# Fitting a minibinder to ribosome hibernation promoting factor

A lone tyrosine stands out in this binding site on ribosome hibernation promoting factor from Gammaproteobacteria. Among acidic, basic and aliphatic neighbours, it offers both an aromatic ring to lean on and a hydroxyl group for hydrogen bonding.

Target sequence: MNINISGQNIEVTDALRELTMTKFEKITRHFDHITNVHVIFNAKKMEHTVEATLHVPGEEIFAKATEDDMYKALDEMINKLDRQVRKYKSKVTDHHRGEASHFGEASE

Starting minibinder, 81 residues: QEYLNLSFRELAERVLYALERRDYGEVRRLFRAIYRQAKRQGEDRLARLMKAVLRLVNSPNPEKYYDEMVATAEFIREAYQ

Structure prediction before any mutation:
């Protein structure tokens, strides 16, 4: 899995980069179909936006959050992304098995 | 050495306490303790994060990176045992 992180009007320190990568590991730990991740940090006045695009088989998963704090924006984007990854994973599992339960993944 | 029996979460709590007091010497010591424990436990991603944040606390002006150090400690507190 390749993670590309860039910033617009903000310095992406090694610490911010590693924090972002560590947060992504938590949502991708048990899902190995992700080939590329692109993360963009944008700071504009009092608005901080973080967006990510995940490349998975058959589609791209996109999440974006804007907050008055970059780390809050990162957390919110990660939460949205986690929900979409779980939804994608459930969809792929249901398609292959036809009767697969989503209970274990949704209730975590 | 005095941190050997503390969990990652307990160490992160102490980082947050030290940050509130701007005690960057203690913050540095605590991040090093988290780093060493992460290495011992095979938490490679956490160890890399600690190396990166140690560069911030070791900078000429660690106050510049206060928010990043807080966010890192908060994440560790929630993400690790």
């Amino acid at each position: 899995m390749n993670i590309n992180i860039s910033g617009q009007n903000i310095e992406v320190t090694d610490a911010l980069r590693e924090l972002t990568m560590t947060k992504f590991e938590k949502i991708t730990r048990h899902f190995d179909h992700i080939t590329n991740v692109h993360v963009i940090f944008n700071a504009k006045k009092m608005e901080h936006t973080v967006e990510a695009t995940l490349h998975v088989p058959g589609e791209e998963i996109f999440a974006k959050a804007t907050e008055d704090d970059m780390y809050k924006a990162l957390d919110e984007m990660i939460n949205k992304l986690d929900r979409q990854v779980r939804k994608y994973k459930s969809k792929v599992t249901d398609h292959h098995r036809g009767e697969a339960s989503h209970f274990g993944e949704a209730s975590e | 050495q005095e941190y050997l029996n503390l969990s990652f979460r307990e160490l992160a709590e102490r980082v947050l306490y030290a940050l509130e007091r701007r005690d960057y010497g203690e913050v540095r010591r605590l991040f090093r303790a988290i780093y060493r424990q992460a290495k011992r436990q095979g938490e490679d991603r956490l160890a890399r994060l600690m190396k990166a944040v140690l560069r911030l606390v070791n900078s000429p002006n660690p106050e510049k990176y206060y928010d990043e150090m807080v966010a890192t400690a908060e994440f560790i507190r929630e993400a690790y045992q």

The binder meets the target with its third and fourth helices. Each step makes one or more replacements in the template, meaning the best binder so far. Every structure and every verdict on binding here comes from computation, and none has been measured.

## Around the target's tyrosine

The first step is p.Arg55Gln + p.Glu68Arg. On binder helix 3, Arg55 forms a salt bridge with target Asp14. On helix 4, Glu68 hydrogen-bonds to target Thr13 and Tyr71 and rests against the tyrosine. The variant ranks lower, and the starting design stays. It cannot be placed reliably on the target, so its contacts are unknown. Arginine cannot accept hydrogen bonds as glutamate does, which may matter, but either replacement could be responsible.

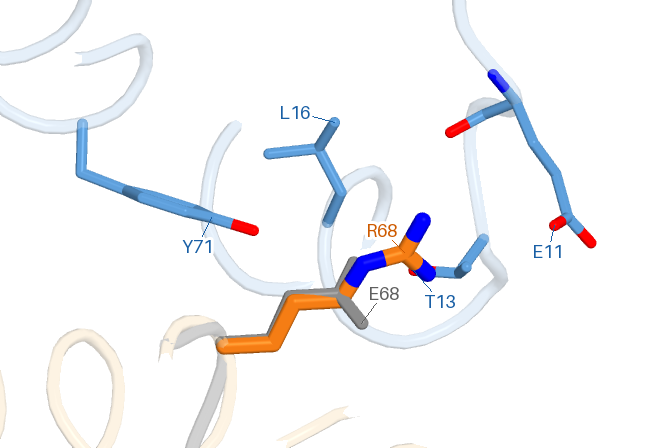
Binder p.Glu68Arg, laid onto the template's pose near target Glu11, Thr13, Leu16 and Tyr71, with the old side chain gray, the new one orange and target residues blue. The close-ups each come from a single predicted structure, whose polar contacts are dashed; a bond that most other predictions lack is treated as absent in the text.

Next door on helix 4, p.Asp67Arg changes an aspartate that only grazes target Tyr71. Predicted affinity rises, and this becomes the template. Arg67 lies against target Asp69 and Tyr71 and forms a salt bridge with the aspartate, while binder Arg45 loses its packing against target Glu25. A long, positive side chain probably suits this acidic spot better than a short, negative one.

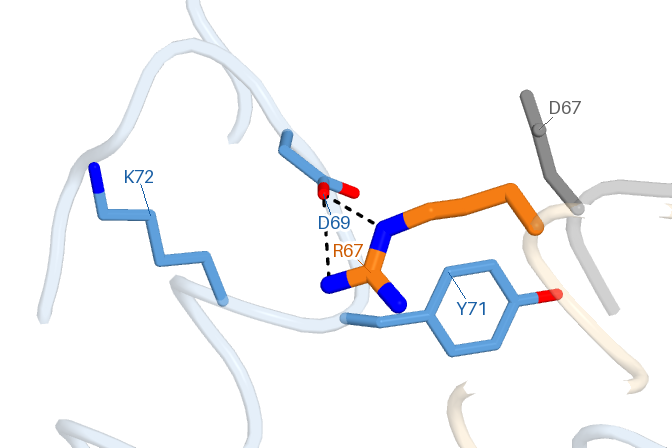
Binder p.Asp67Arg with target Asp69, Tyr71 and Lys72.

The combination p.Arg48Tyr + p.Val53Ile + p.Glu68Arg spans both helices. In helix 3, Arg48 pairs with target Glu18 and Val53 brushes target Ala15, while Glu68 holds its hydrogen bonds to target Thr13 and Tyr71. The result comes out far behind in the prediction and is dropped. No dependable binding arrangement emerges. Losing a salt bridge along with those hydrogen bonds is a plausible cause, though the three effects cannot be separated.

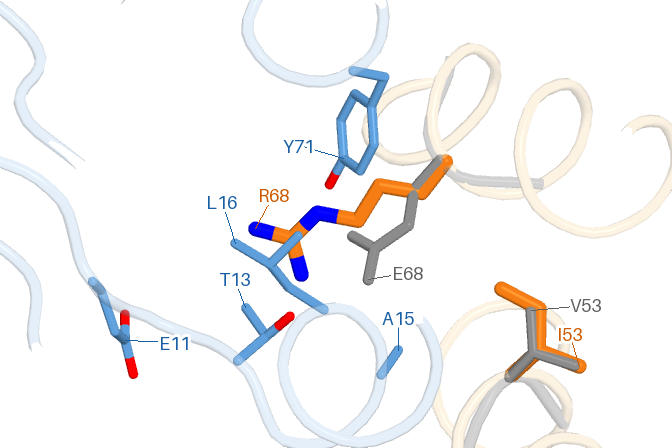
Binder p.Glu68Arg + p.Val53Ile, laid onto the template's pose, with target Glu11, Thr13, Ala15, Leu16 and Tyr71.

In p.Ala52Met + p.Glu68Gln + p.Tyr80Leu, the same glutamate changes alongside helix 3's Ala52, which sits against target Asp14 and Ala15, and the tail's Tyr80, which skims target Thr22 and Lys26. The modelled interface deteriorates sharply, so the template stands. Gln68 keeps the hydrogen bond to target Thr13 but loses the one to Tyr71, and Leu80 makes no lasting contact. Met52 and binder Arg48 gain packing against target Glu18, while binder Phe75 and the Ala79 backbone let go of target Lys26. The missing carboxylate or methionine's bulk may unsettle the fit.

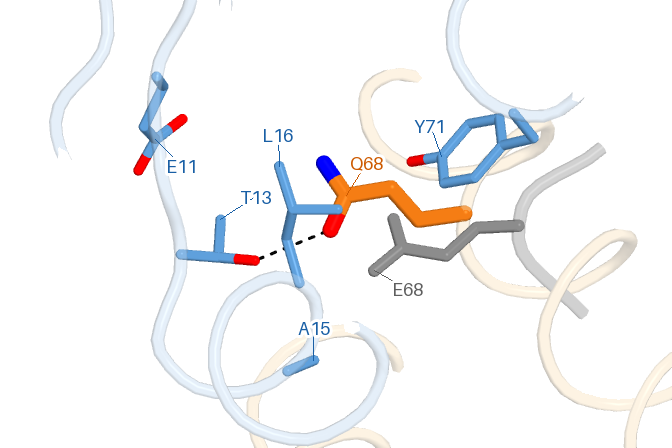
Binder p.Glu68Gln with target Glu11, Thr13, Ala15, Leu16 and Tyr71.

With p.Arg67Asn, a short, neutral amide takes the place of the arginine that reaches target Asp69 and Tyr71. Predicted affinity falls steeply, and Arg67 stays. The variant finds no trustworthy position on the target. Arginine's charge and reach seem to matter, although their loss is an incomplete explanation, since the starting design docks with aspartate here.

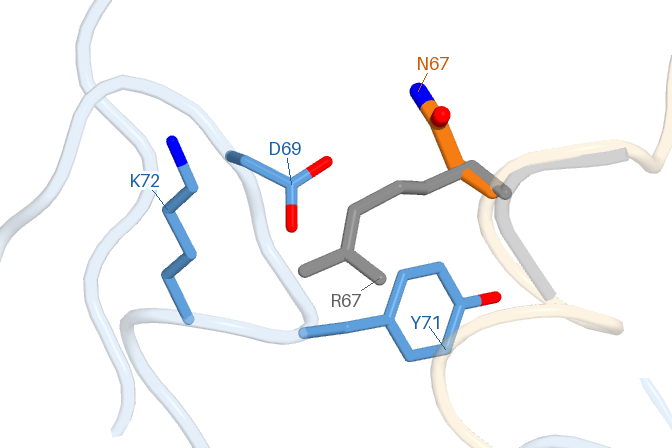
Binder p.Arg67Asn with target Asp69, Tyr71 and Lys72.

## Along the target's first helix

Binder Phe75, on helix 4, lies across target Leu19, Thr22, Lys23 and Lys26, and p.Phe75His gives it a smaller, polar ring. This is predicted to strengthen binding and is carried forward. His75 keeps the first three contacts and hydrogen-bonds to target Lys23. Elsewhere, binder Arg45 regains its packing against target Glu25, and the Ala79 backbone loses its bond to target Lys26. A ring that can both pack and hydrogen-bond may suit this partly polar surface.

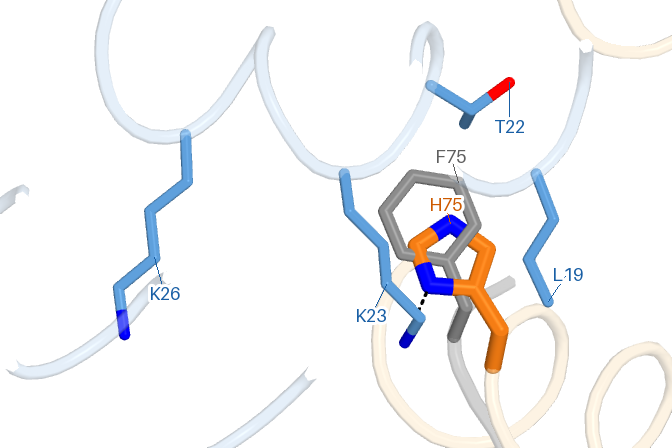
Binder p.Phe75His with target Leu19, Thr22, Lys23 and Lys26.

Two helix 3 arginines change in p.Arg45Ser + p.Arg55Asn. Arg45 forms salt bridges with target Glu18 and Glu25 and touches Thr22, while Arg55 pairs with target Asp14. The variant ranks higher and becomes the template. Ser45 hydrogen-bonds to target Glu25, and Asn55 has no stable partner. The contacts do not readily explain the gain. Exposed salt bridges can be worth little, however, because forming them sheds water and restrains flexible side chains.

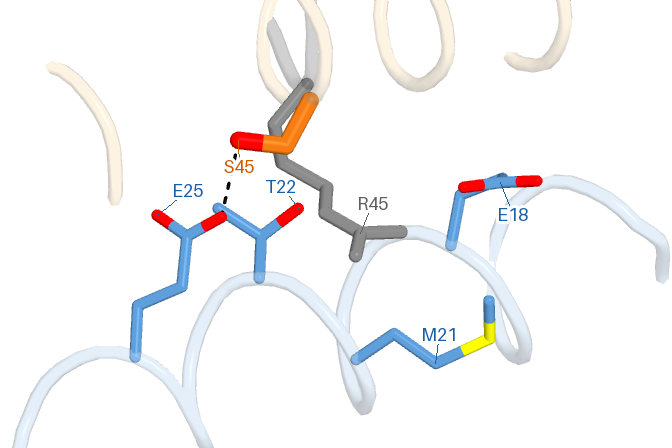
Binder p.Arg45Ser with target Glu18, Met21, Thr22 and Glu25.

## Outside the contact face

On binder helix 2, p.Arg32Leu replaces a residue with no regular target contact. The prediction is essentially unchanged, and the template keeps its arginine. Leucine does not engage the target either, which probably explains why the lost charge matters so little.

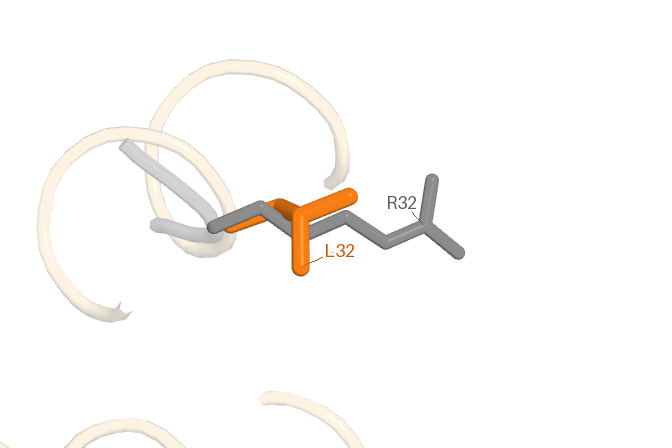
Binder p.Arg32Leu, with no target residue near enough to draw.

The pair p.Asn5Gly + p.Ala79Ser alters the binder's opening loop and helix 4, at positions that hold no steady contact in this template. It ranks about level and is not adopted. Both new residues also stay clear of the target, so the interface presumably feels little difference.

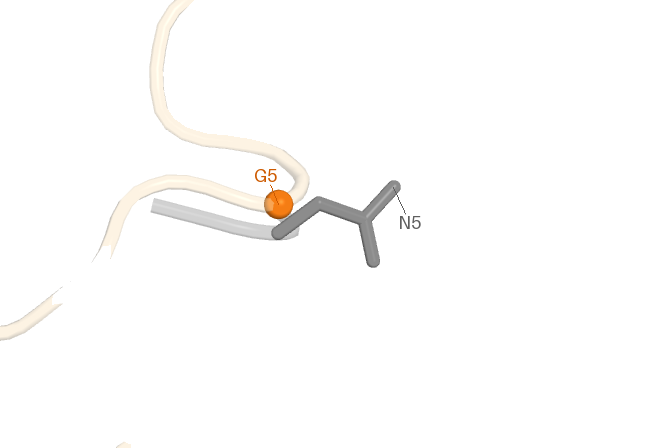
Binder p.Asn5Gly, with no target residue in drawing range.

## The acidic stretch facing helix 3

Binder Ser45 hydrogen-bonds to target Glu25, and p.Ser45Glu puts a longer, acidic side chain there. The replacement is predicted to weaken binding, so serine remains. Glu45 packs against target Glu25, bringing two negative charges together. Repulsion is the likely penalty, one that neither serine nor the original arginine pays.

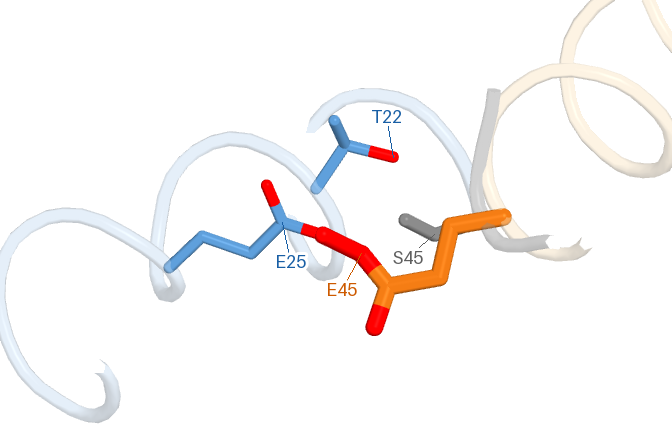
Binder p.Ser45Glu with target Thr22 and Glu25.

Next comes p.Arg48Leu + p.Ala52Ser + p.Tyr80Phe. Arg48 packs and forms a salt bridge with target Glu18, Ala52 rests on target Asp14 and Ala15, and Tyr80 just reaches target Thr22 and Glu25. This design ranks far lower and is set aside. Leu48 hardly meets target Glu18, Ser52 adds that residue to alanine's contacts, and Phe80 has no settled partner. Binder Glu68 regains a hydrogen bond to target Tyr71 that comes and goes between models. The lost salt bridge is a reasonable suspect, but a hydroxyl in alanine's place could also be costly.

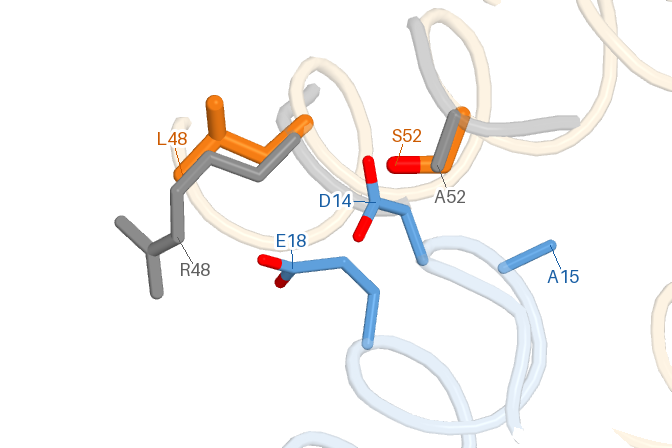
Binder p.Ala52Ser + p.Arg48Leu with target Asp14, Ala15 and Glu18.

## Helix 4 and its surroundings

In p.Asn55Ala + p.Tyr66His + p.Thr72Val, neither Asn55 on helix 3 nor Tyr66 on helix 4 has a consistent target contact, and Thr72, also on helix 4, lightly touches target Leu19. The trio comes out ahead in the prediction and enters the template. Ala55 and His66 remain unengaged and Val72 still only grazes target Leu19, though binder Glu68 recovers its bond to target Tyr71. Direct contacts explain little. Alanine's preference for helices or valine's nonpolar surface might help, but no single replacement can take the credit.

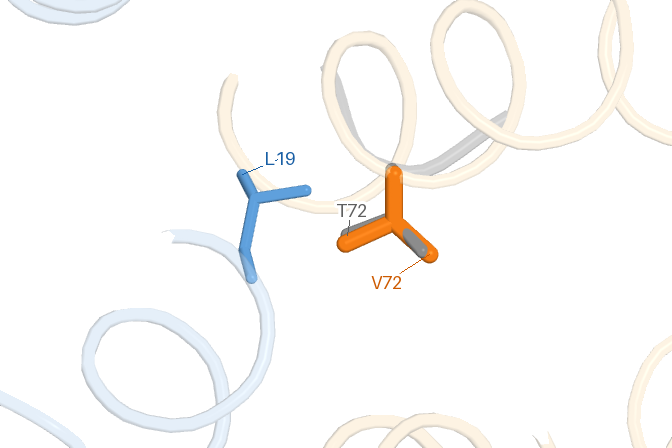
Binder p.Thr72Val with target Leu19.

Further along helix 4, p.Ile76Val trims one carbon from a side chain with no sustained target contact. Predicted affinity holds about steady, and Ile76 is retained. Valine also stays out of the interface, and so small a change is probably easy to accommodate.

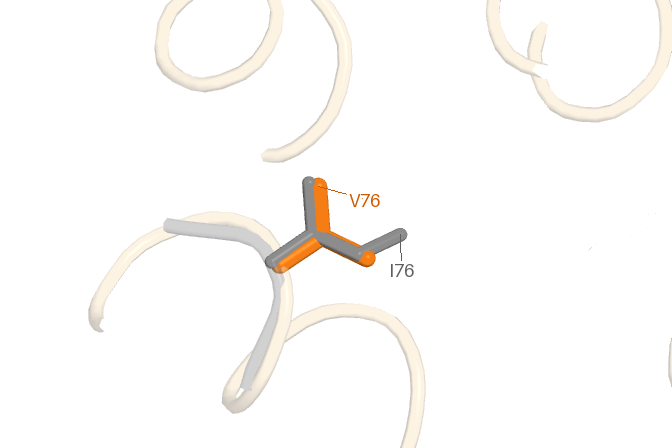
Binder p.Ile76Val, with no target residue close enough to show.

The step p.Tyr65Phe + p.Arg67Tyr changes two residues early in helix 4. Tyr65 leans on target Thr13, while Arg67 pairs with target Asp69 and lies against Tyr71. The modelled interface deteriorates greatly, and neither is kept. Phe65 and Tyr67 make only glancing contact with target Thr13 and Tyr71, respectively. Binder Glu68 gains packing against target Ala15, but binder Arg48 and Leu56 lose theirs against target Glu18 and Thr13. The earlier asparagine result points toward the loss of Arg67, though the hydroxyl of Tyr65 may count too.

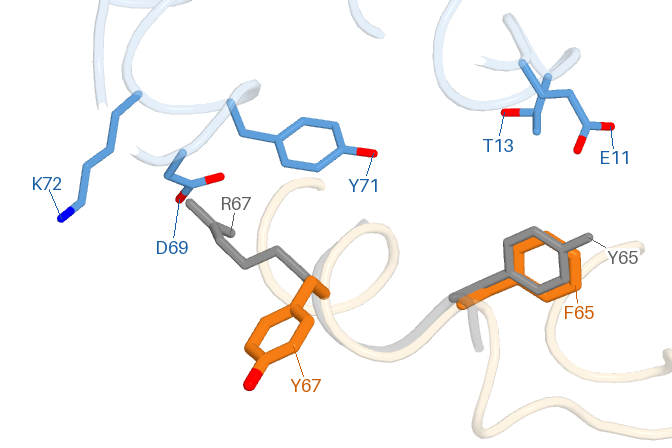
Binder p.Arg67Tyr + p.Tyr65Phe with target Glu11, Thr13, Asp69, Tyr71 and Lys72.

## The margins of the interface

At the binder's C-terminus, p.Gln81Asn shortens a residue with no fixed partner on the target. The ranking hardly moves, and the template is unchanged. Asn81 is just as detached. The bond from binder Glu68 to target Tyr71 drops out again, suggesting that this bond alone is not decisive.

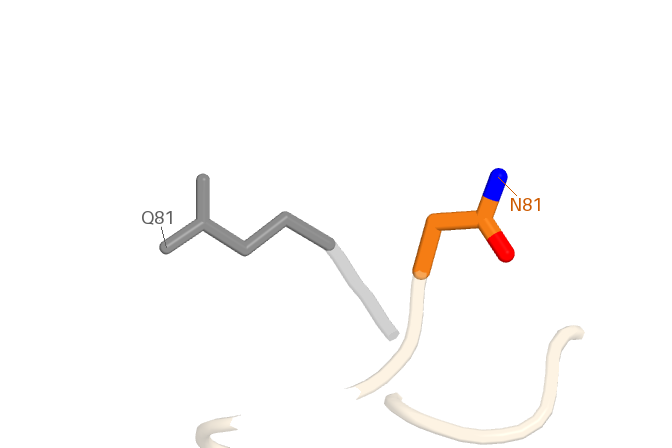
Binder p.Gln81Asn, with no target residue near enough to appear.

Back on helix 3, p.Val53Thr puts a hydroxyl on a side chain that brushes target Ala15. The variant comes out roughly even in the prediction, so valine stays. Thr53 makes the same faint contact, probably because the two residues have nearly the same shape.

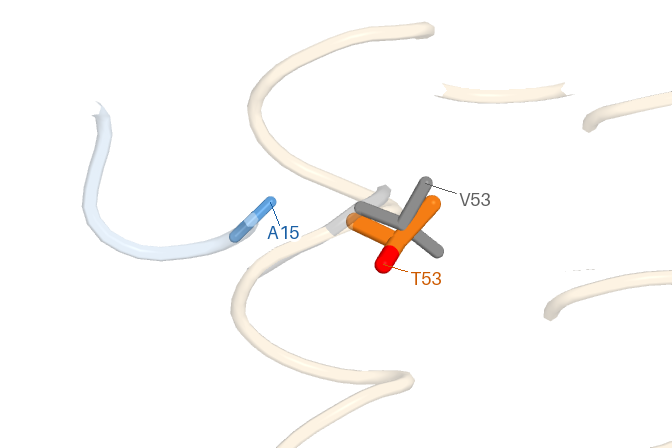
Binder p.Val53Thr with target Ala15.

Two earlier helix 4 replacements meet in p.Ile76Val + p.Ala79Ser, at positions lacking stable target contacts. Together they rank about the same as the template and are left out. Neither new side chain engages the target, consistent with their earlier showings.

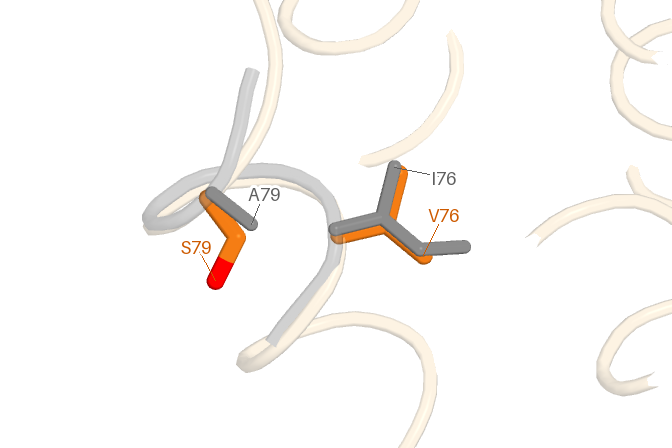
Binder p.Ile76Val + p.Ala79Ser, with no target residue within drawing distance.

## The contact face of helix 4

In p.Glu68Ala + p.His75Leu, two polar residues become nonpolar. Glu68 hydrogen-bonds to the target at Thr13, Tyr71 and the backbone of Leu16. His75 covers target Leu19, Thr22 and Lys23, by now without its hydrogen bond. Predicted affinity falls a long way, and the template stands. Leu75 preserves histidine's packing partners, whereas Ala68 loses the hydrogen bonds and scarcely reaches target Tyr71. That makes position 68 the likelier cause, though this step does not isolate it.

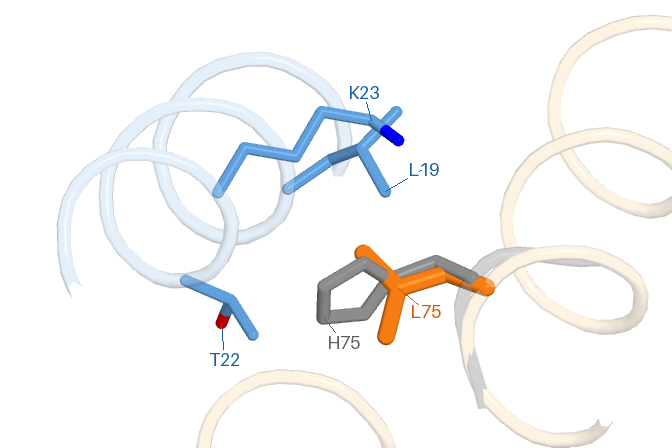
Binder p.His75Leu with target Leu19, Thr22 and Lys23.

## The whole interface

The best design overall: QEYLNLSFRELAERVLYALERRDYGEVRRLFRAIYRQAKRQGEDSLARLMKAVLALVNSPNPEKYHREMVAVAEHIREAYQ

Relative to the start, it carries p.Arg45Ser + p.Arg55Ala + p.Tyr66His + p.Asp67Arg + p.Thr72Val + p.Phe75His. It ranks far higher than the starting design, and its interface is predicted with confidence.

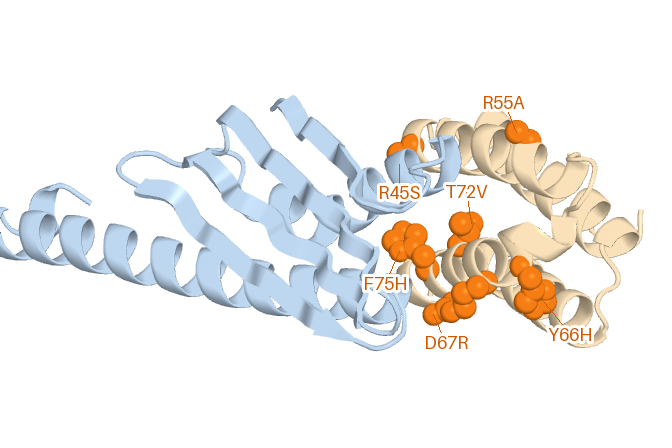
The final complex, with the target pale blue, the binder pale orange and side chains that differ from the start as orange spheres.

Around the target's Tyr71, the predictions favor neighbouring opposite charges on the binder. Arginine at 67 has the clearest support, pairing with target Asp69 and outranking both aspartate and asparagine in single replacements. Glutamate at 68 links target Thr13, Tyr71 and the Leu16 backbone. Every variant lacking it ranks lower, although each carries other replacements too. Binder Ala71 packs against the target's tyrosine, and binder Tyr65 against target Thr13.

Along the target's first helix, the predictions favor histidine over phenylalanine at binder position 75. The best design also keeps Arg48 opposite target Glu18, with the binder's nonpolar Leu49, Ala52 and Leu56 covering the target from Thr13 to Leu19. Small, neutral residues suffice at binder positions 45 and 55, so not every possible salt bridge is needed.

The predictions argue against an acid at binder position 45 or 67, where it would face a target carboxylate, and against giving up Arg67. More tentatively, since the evidence comes from combined replacements, they disfavor removing Glu68, trading Arg48 for an uncharged residue or enlarging Ala52.